Scientist: The target is RPABC3, a subunit shared by RNA polymerases I, II and III: MSGGGGDATLFEESFTVTDHDQSKYDRVARISCTSSDSQTVMVLDINTELFPCVVSDPLHVVLSTTLSPDGSKEDDKGWRDVGKGGDAPATLADLYDYVCYGKIYKFEETYDGNTINAYVSFGGLLMSLQGPVKKLTPLRVDNVYLLIKK

The starting minibinder has 64 residues: MSLFEKAKEFLKENPDILKGITDEQLKDIIEHAMEFFKMSEEEFAELMPDIFYDFKDYTRFLKR

Folding the sequences together gives this model.
């Protein structure tokens, strides 16, 4: 993906849902997930009407700076002005079941220097990622797309 | 002086942000954001305008 010098995909990992709590909100659940290698933990508020899931579901999760499928900006001006009514060109969103845009509010290394905590909000739906420096360092950015498929 | 009172003053000056929010909902936003982001009151106060603009649709998800 980013072999052409693009840095669109910042994080990509497979998770399993380990906990699901919808006790506080009618349309939102807070899920806890652990990556397949057990090195990364994600907590995420999801809109359950748009993305229903349950404990044990596998999730493929991507954080990206763009929705362009190849991460390039060969025709920058024409791409960002996607028309209404679903006449949009193919994007990464077409490959995923759940897409959000958000802002990273906090990015910190832990005291031992081996782990990064990143905290993101998607319009008030919160996400945290805790995992290895090598995997999470690219998230030192201001904004990201979150893309999830089962 | 309290963070809650500072937040209410900010919303009075910016009436289009979080329109219609109750005091209980505002306390909930502050508590959840601070707890989740592991922020101090000082950190929250610095980011408060950005957080409140980002959370503009948050009240649609609150329980009645």
């Amino acid at each position: 993906m980013s072999g052409g010098g693009g840095d669109a995909t910042l994080f990509e990992e497979s998770f399993t849902v380990t906990d699901h709590d919808q006790s506080k909100y009618d349309r939102v659940a807070r899920i806890s997930c652990t990556s397949s290698d057990s090195q990364t933990v994600m907590v995420l508020d999801i809109n359950t009407e748009l993305f229903p899931c349950v404990v044990s579901d596998p999730l493929h999760v991507v954080l990206s700076t763009t929705l362009s499928p190849d991460g390039s900006k060969e025709d920058d001006k024409g791409w960002r002005d996607v028309g209404k009514g679903g006449d949009a060109p193919a994007t990464l969103a077409d490959l995923y079941d759940y897409v959000c845009y958000g802002k990273i509010y906090k990015f910190e290394e832990t005291y031992d220097g081996n782990t990064i905590n990143a905290y993101v909000s998607f319009g008030g739906l919160l996400m945290s990622l805790q995992g290895p420096v090598k995997k999470l360092t690219p998230l030192r950015v201001d904004n990201v797309y979150l893309l999830i498929k089962k | 002086m309290s963070l809650f009172e500072k937040a209410k003053e900010f919303l009075k000056e910016n009436p289009d942000i979080l329109k219609g929010i109750t005091d209980e909902q505002l306390k909930d936003i502050i508590e959840h954001a601070m707890e989740f982001f592991k922020m101090s009151e000082e950190e929250f106060a610095e980011l408060m305008p950005d957080i409140f603009y980002d959370f503009k649709d948050y009240t649609r998800f609150l329980k009645r």

Where do they meet?

Colleague: The binder's second and third helices lie against the target's strands and neighbouring loops. The strands present Tyr105, Tyr119 and Leu126, along with positively charged Arg30 and Lys103. One loop carries Lys24 and Tyr25, and another Gly123 and Gly124. All structures and binding outcomes here are computational estimates, not measurements.

Scientist: With the starting design as the reference, what does F55Q + Y58V do?

Colleague: The modelled interface deteriorates. In the reference's third helix, Phe55 rests on the target's Gly124 and Leu126, while Tyr58 touches that glycine and hydrogen-bonds to target Tyr25. Removing both rings probably costs packing, but the variant has no reliable pose, and the two effects cannot be separated.

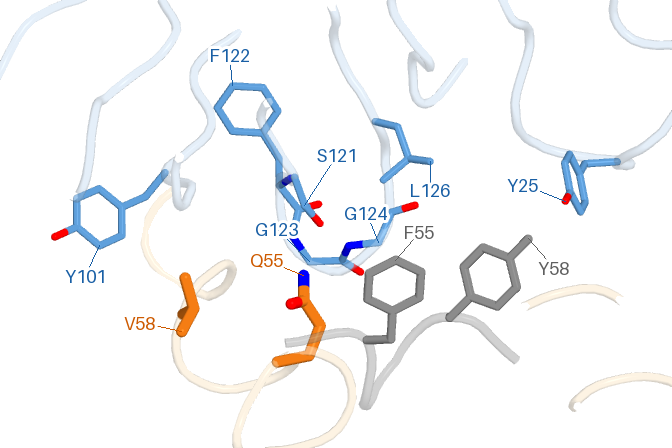
F55Q + Y58V is overlaid on the earlier pose near target Tyr25, Gly124 and Leu126, with old side chains gray, new ones orange and target residues blue. The close-ups each come from a single predicted structure, whose polar contacts are dashed; a bond that most other predictions lack is treated as absent in the text.

Scientist: What about D28T + F55S?

Colleague: This design is predicted to bind more weakly, and its placement is uncertain. Binder Asp28, in the second helix, only grazes target Tyr25 in the reference. Trading the binder's Phe55 ring for a small polar serine seems the likelier cause, though neither substitution is isolated.

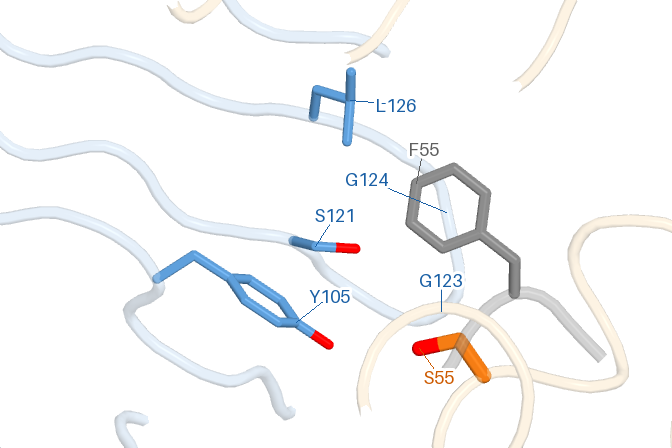
F55S is overlaid on the earlier pose beside target Gly124 and Leu126.

Scientist: And Y58F alone?

Colleague: The modelled interface improves greatly, and this becomes the reference. Without its hydroxyl, the ring loses the hydrogen bond to target Tyr25, yet still lies against Tyr25 and Gly124 and now reaches Leu125. Binder Phe37 adds contact with target Val120, while binder Phe61 meets target Asn47 and forms a backbone-to-backbone hydrogen bond with target Asp26. A wholly nonpolar ring may settle better here.

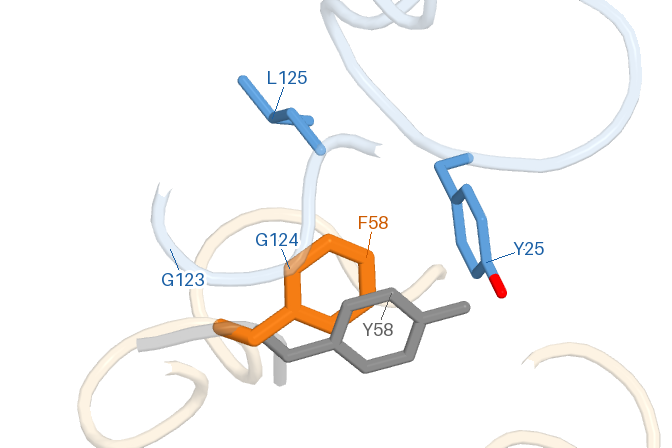
Y58F is shown with target Tyr25, Gly124 and Leu125.

Scientist: How does A33V + F55M compare with that?

Colleague: It is predicted to bind more tightly, so both substitutions carry forward. In the binder's second helix, Val33 just brushes target Leu126, as alanine does. Binder Met55 keeps the contact with target Gly124 but gives up Leu126. Flexible methionine might fit the loop more comfortably, but the contacts neither explain the gain nor assign it to one substitution.

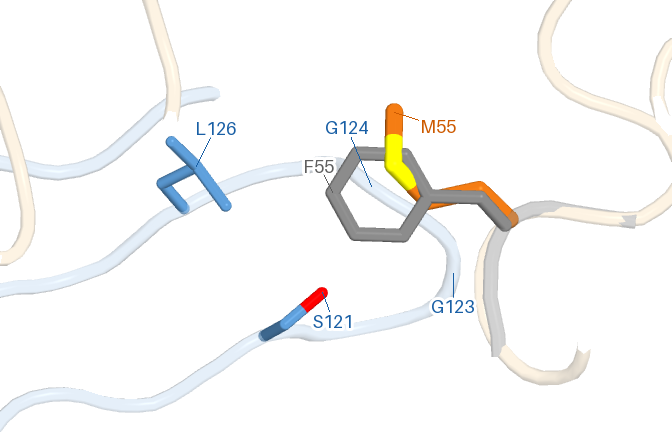
F55M is shown beside target Gly123, Gly124 and Leu126.

Scientist: What happens with F36V + D54S?

Colleague: The modelled interface deteriorates sharply, leaving no dependable pose. In the reference, second-helix Phe36 spreads across the target's Arg30, Val43, Tyr119 and Leu126 through Ser128. Third-helix Asp54 hydrogen-bonds to the target's Ser121 and the backbone of Gly123 and Gly124. Both replacements are shorter, so either could fall short of its partners.

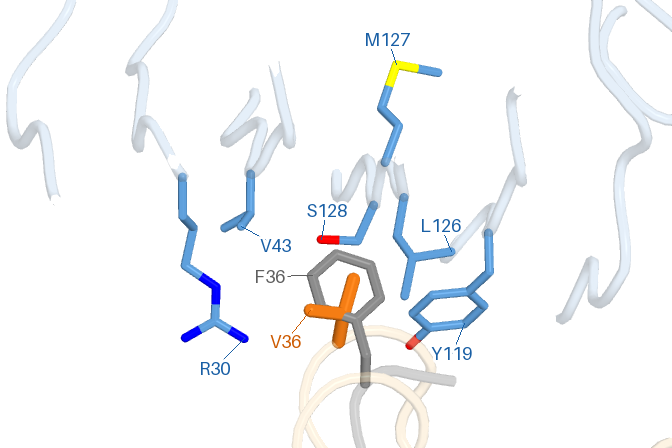
F36V is shown among target Arg30, Val43, Tyr119 and Leu126.

Scientist: What does D54N do?

Colleague: Predicted binding is tighter, making this the reference. Binder Asn54 keeps the aspartate's hydrogen bonds, adds one to the backbone of target Ser121 and rests against target Tyr105. An amide can donate hydrogen bonds as well as accept them, and is easier to bury than a charge, which may suit this exposed backbone. Binder Asp50 also engages target Lys103 and Tyr105 more fully, although binder Lys63 leaves target Lys24.

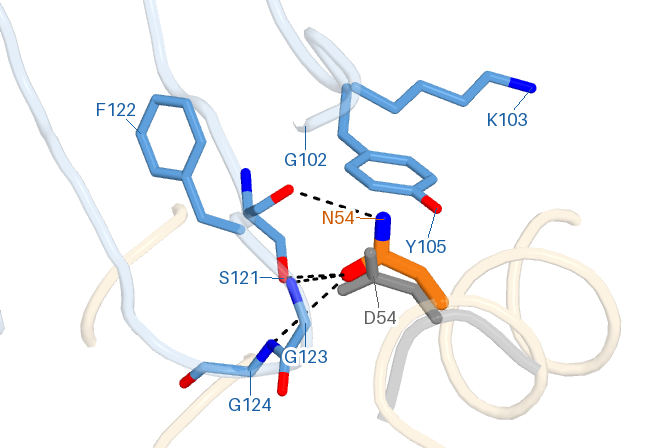
D54N is shown with target Tyr105, Ser121, Gly123 and Gly124.

Scientist: How does F36W fare?

Colleague: It is predicted to bind far more weakly. No trustworthy pose emerges, but binder Phe36 already covers the patch around target Val43 and Leu126, and tryptophan's larger ring system may not fit. Being aromatic is apparently not enough.

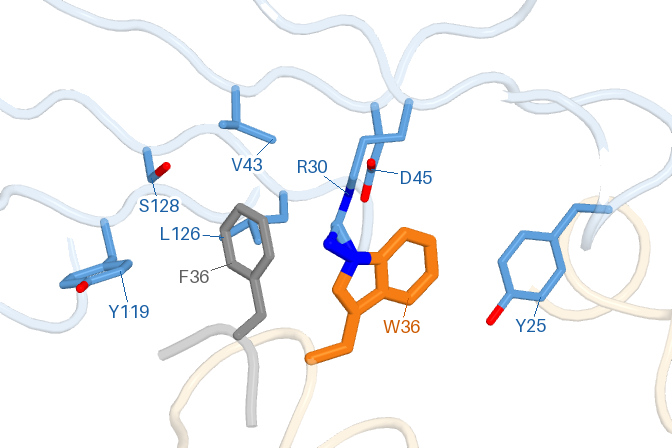
F36W is shown among target Arg30, Val43, Tyr119 and Leu126.

Scientist: And D50Y?

Colleague: The modelled interface deteriorates badly. Asp50, in the binder's third helix, forms a salt bridge with target Lys103 and hydrogen-bonds to target Tyr105. Tyrosine removes the charge and adds bulk. Either could matter, and the variant cannot be placed well enough to tell.

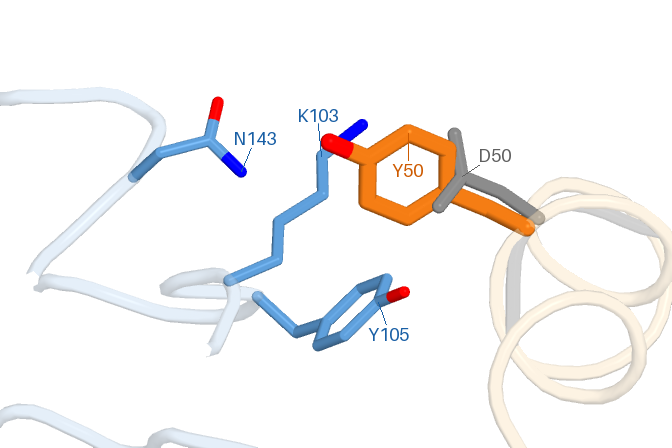
D50Y is overlaid on the earlier pose near target Lys103 and Tyr105.

Scientist: What comes of D28A?

Colleague: Predicted binding is essentially unchanged, and the reference stays. Binder Asp28 only skims target Lys24, and alanine makes no lasting contact, so this carboxylate seems to contribute little.

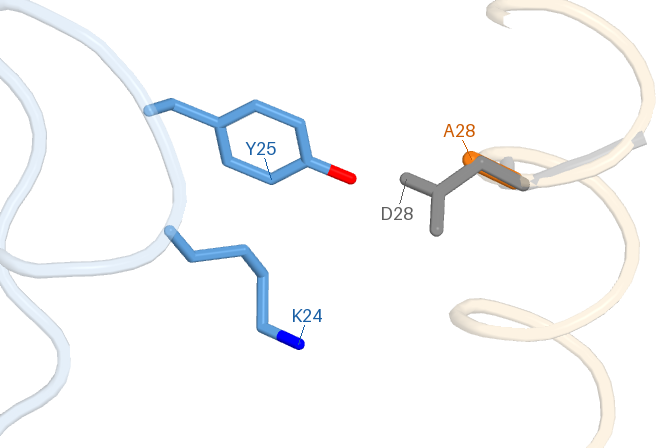
D28A is shown near target Lys24 and Tyr25.

Scientist: What about F61L, toward the end of the third helix?

Colleague: That design is predicted to bind more weakly. Leucine retains the target's Val28 and Leu125 and picks up Arg27, but loses Asn47 and the backbone hydrogen bond with Asp26. Binder Arg64 gains a hydrogen bond to target Asp26, while binder His32 stops packing against target Tyr25. The ring may hold this end of the helix in place better than leucine can.

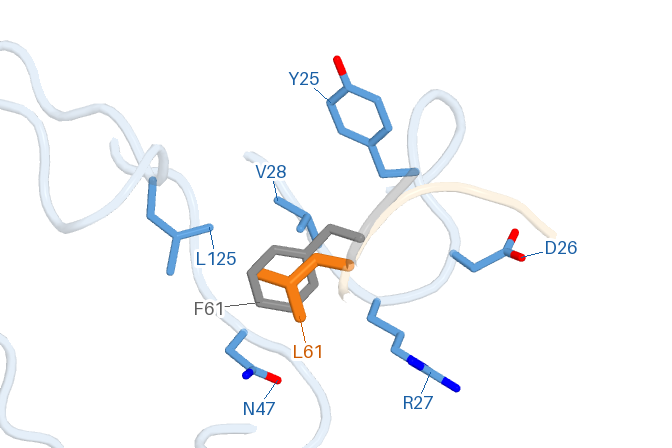
F61L is shown with target Asp26, Arg27, Val28, Asn47 and Leu125.

Scientist: How does M55T turn out?

Colleague: Much weaker binding is predicted, with no settled pose. Binder Met55 lies over target Gly124, which has no side chain to meet it halfway. Short, branched threonine may fail to reach, and is less favorable in a helix. Together with the glutamine and serine designs, this suggests a need for a sizeable nonpolar residue.

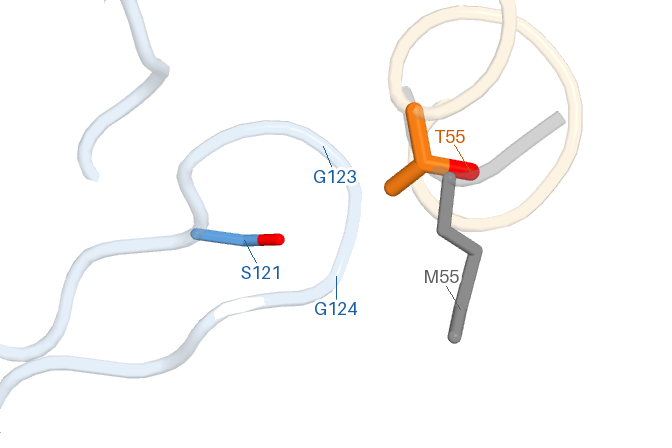
M55T is overlaid on the earlier pose beside target Ser121, Gly123 and Gly124.

Scientist: And I51R, in the same helix?

Colleague: The modelled interface deteriorates severely. Binder Ile51 gives the ring of target Tyr105 a compact hydrophobic partner. Arginine would bring a long, positive side chain close to target Lys103, so poor fit or repulsion is plausible, although the resulting arrangement is uncertain.

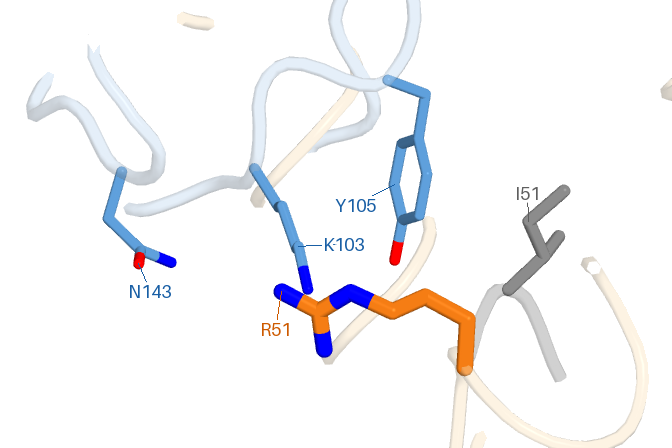
I51R is overlaid on the earlier pose near target Lys103 and Tyr105.

Scientist: What is the effect of F37E?

Colleague: The design is predicted to bind much more weakly. From the binder's second helix, Phe37 nestles among the target's Tyr105, Tyr119, Val120, Ser121 and Leu126, with its backbone hydrogen-bonded to Lys106. Glutamate yields no convincing pose, probably because it puts an unpaired charge on a largely nonpolar surface.

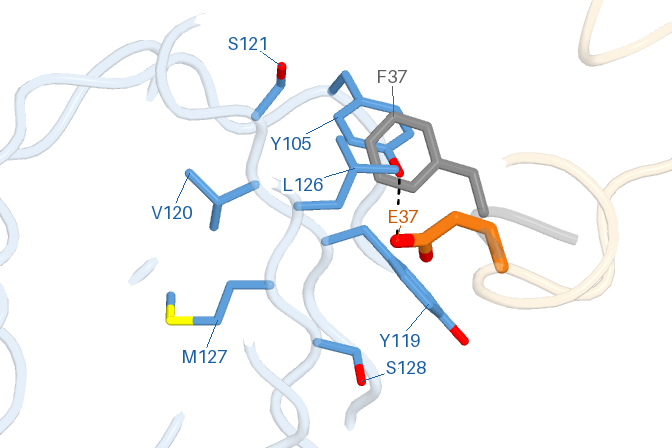
F37E is shown among target Tyr105, Tyr119, Val120 and Leu126.

Scientist: How about V33Y?

Colleague: There is a large deterioration in the modelled interface, and the binder's position becomes unclear. Its Val33 makes only glancing contact with target Leu126, but light contact need not mean spare room. Tyrosine may crowd the target or the binder's own helices.

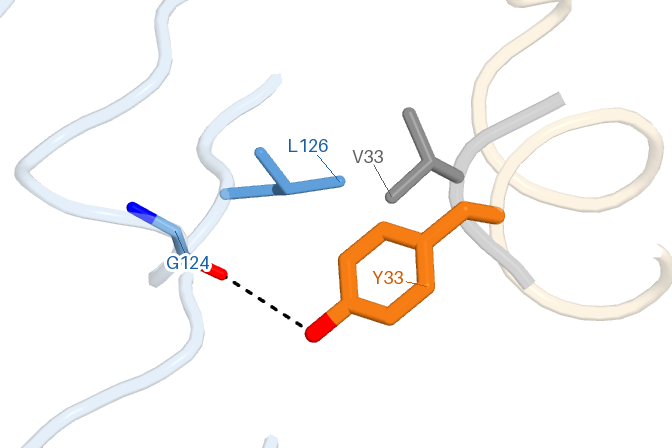
V33Y is shown beside target Gly124 and Leu126.

Scientist: What does F36E give?

Colleague: Predicted binding is far weaker. Binder Glu36 forms a salt bridge with target Arg30 but loses the rest of the ring's contacts, and the binder shifts. Its Phe37 moves onto the target's Arg30 and Val43, giving up packing against Tyr105 and the hydrogen bond to Lys106. A charge pair apparently cannot replace that broad packing.

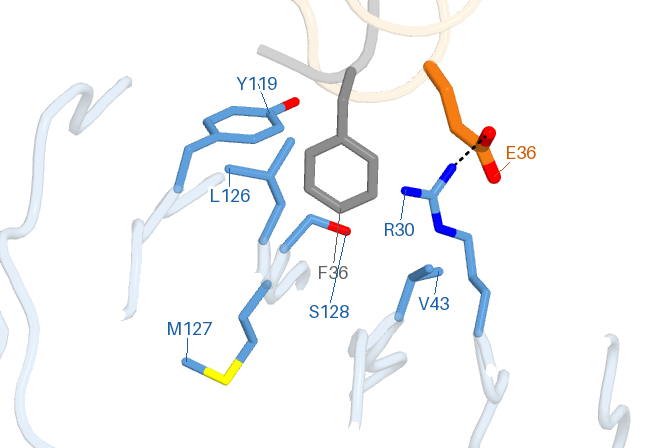
F36E is shown with target Arg30, Val43 and Leu126.

Scientist: And N54A?

Colleague: The modelled interface deteriorates steeply. Alanine cannot make the amide's hydrogen bonds to the target's Ser121, Gly123 and Gly124, and scarcely reaches Tyr105 or Gly123. Binder Asp50 also loses part of its hold on target Tyr105, suggesting that the asparagine helps seat its neighbours.

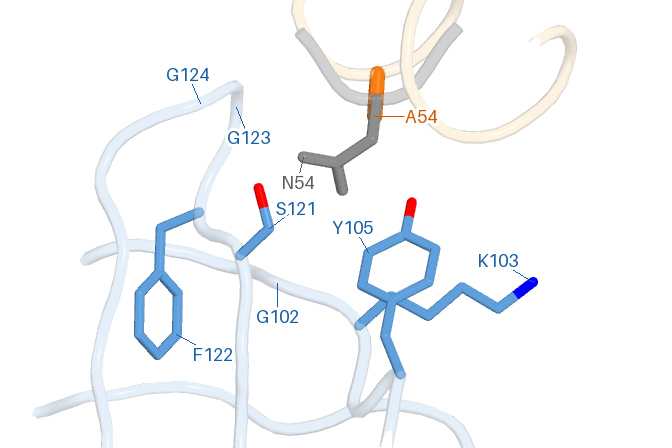
N54A is shown with target Tyr105, Ser121, Gly123 and Gly124.

Scientist: What happens with H32D, in the second helix?

Colleague: The modelled interface improves, and this design becomes the reference. Binder His32 leans on the target's Lys24 and Tyr25 and hydrogen-bonds to Arg30. Aspartate instead forms salt bridges with Lys24 and Arg30 and a hydrogen bond to Tyr25, so matching this positive patch probably explains the gain. Binder Lys63 also regains contact with target Lys24.

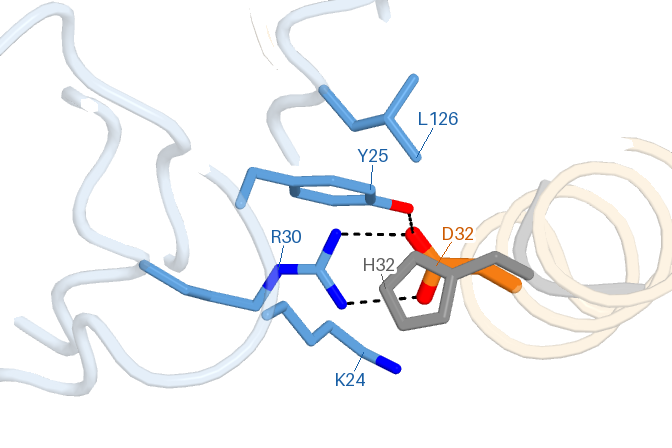
H32D is shown with target Lys24, Tyr25 and Arg30.

Scientist: How does L47M compare?

Colleague: The modelled interface is about the same, so the substitution is not kept. At this spot in the binder's third helix, both leucine and methionine merely graze target Tyr105, which probably leaves little to gain or lose in the exchange.

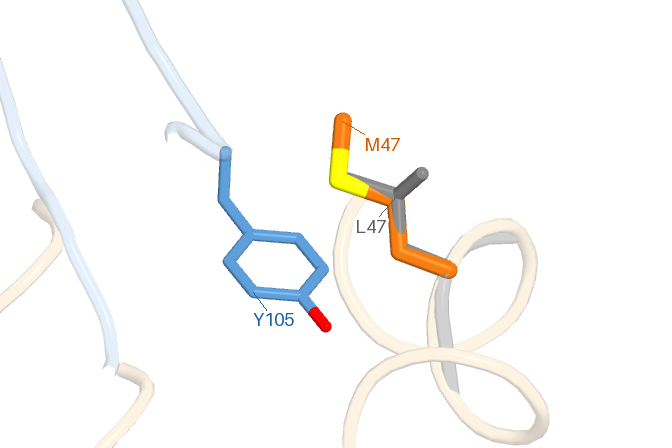
L47M is shown beside target Tyr105.

Scientist: What about D32E + T59I?

Colleague: It is predicted to bind far more weakly, without a reliable pose. Glutamate keeps the charge, but its extra length may spoil the geometry with target Lys24 and Arg30. Binder Thr59 has no persistent target contact, yet isoleucine there could alter how the third helix packs. Either substitution could be responsible.

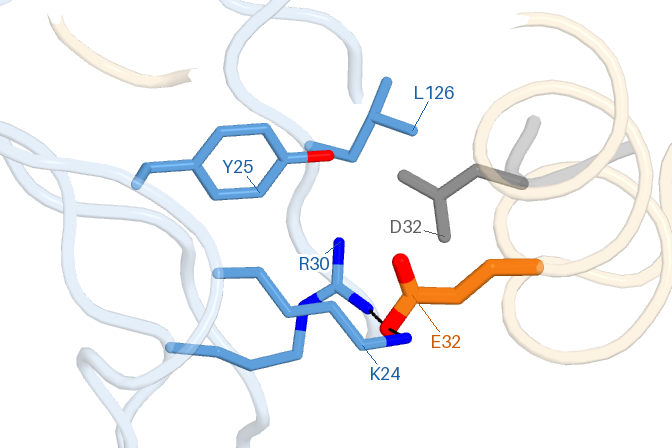
D32E is shown with target Lys24, Tyr25 and Arg30.

Scientist: Which design ranks highest overall?

Colleague: The one carrying H32D + A33V + D54N + F55M + Y58F: MSLFEKAKEFLKENPDILKGITDEQLKDIIEDVMEFFKMSEEEFAELMPDIFYNMKDFTRFLKR

It is predicted to bind far more tightly than the starting design, and its interface is modelled with confidence.

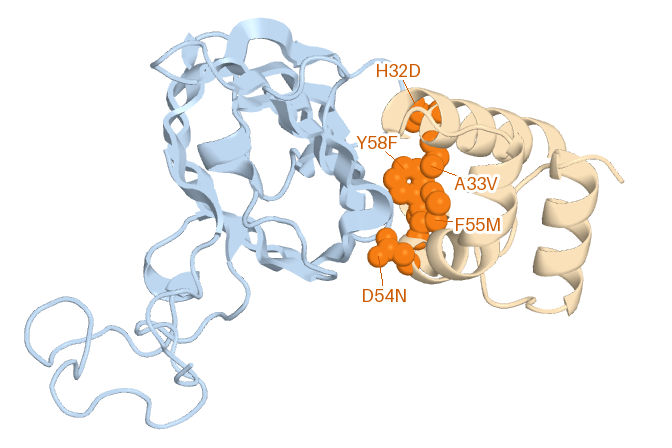
The whole final complex shows the target in pale blue and the binder in pale orange, with side chains that differ from the start as orange spheres.

Scientist: So what does this target want from a binder?

Colleague: The predictions favor a closely fitted nonpolar face. Binder Phe36 and Phe37 cover the strands, and Ile51 meets target Tyr105. Around the target's Gly124 and Leu125, they favor a sizeable nonpolar residue such as methionine at binder position 55, phenylalanine over tyrosine at 58, and phenylalanine over leucine at 61.

They also favor polar groups with specific partners: binder Asn54 for target Ser121 and the glycine loop's backbone, binder Asp50 for target Lys103, and binder Asp32 for target Lys24 and Arg30.

They argue against burying charge at binder positions 36, 37 or 51, oversized rings at 33, 36 or 50, and small side chains at 54 or 55. Peripheral positions 28 and 47 tolerate alanine and methionine respectively, with no predicted benefit.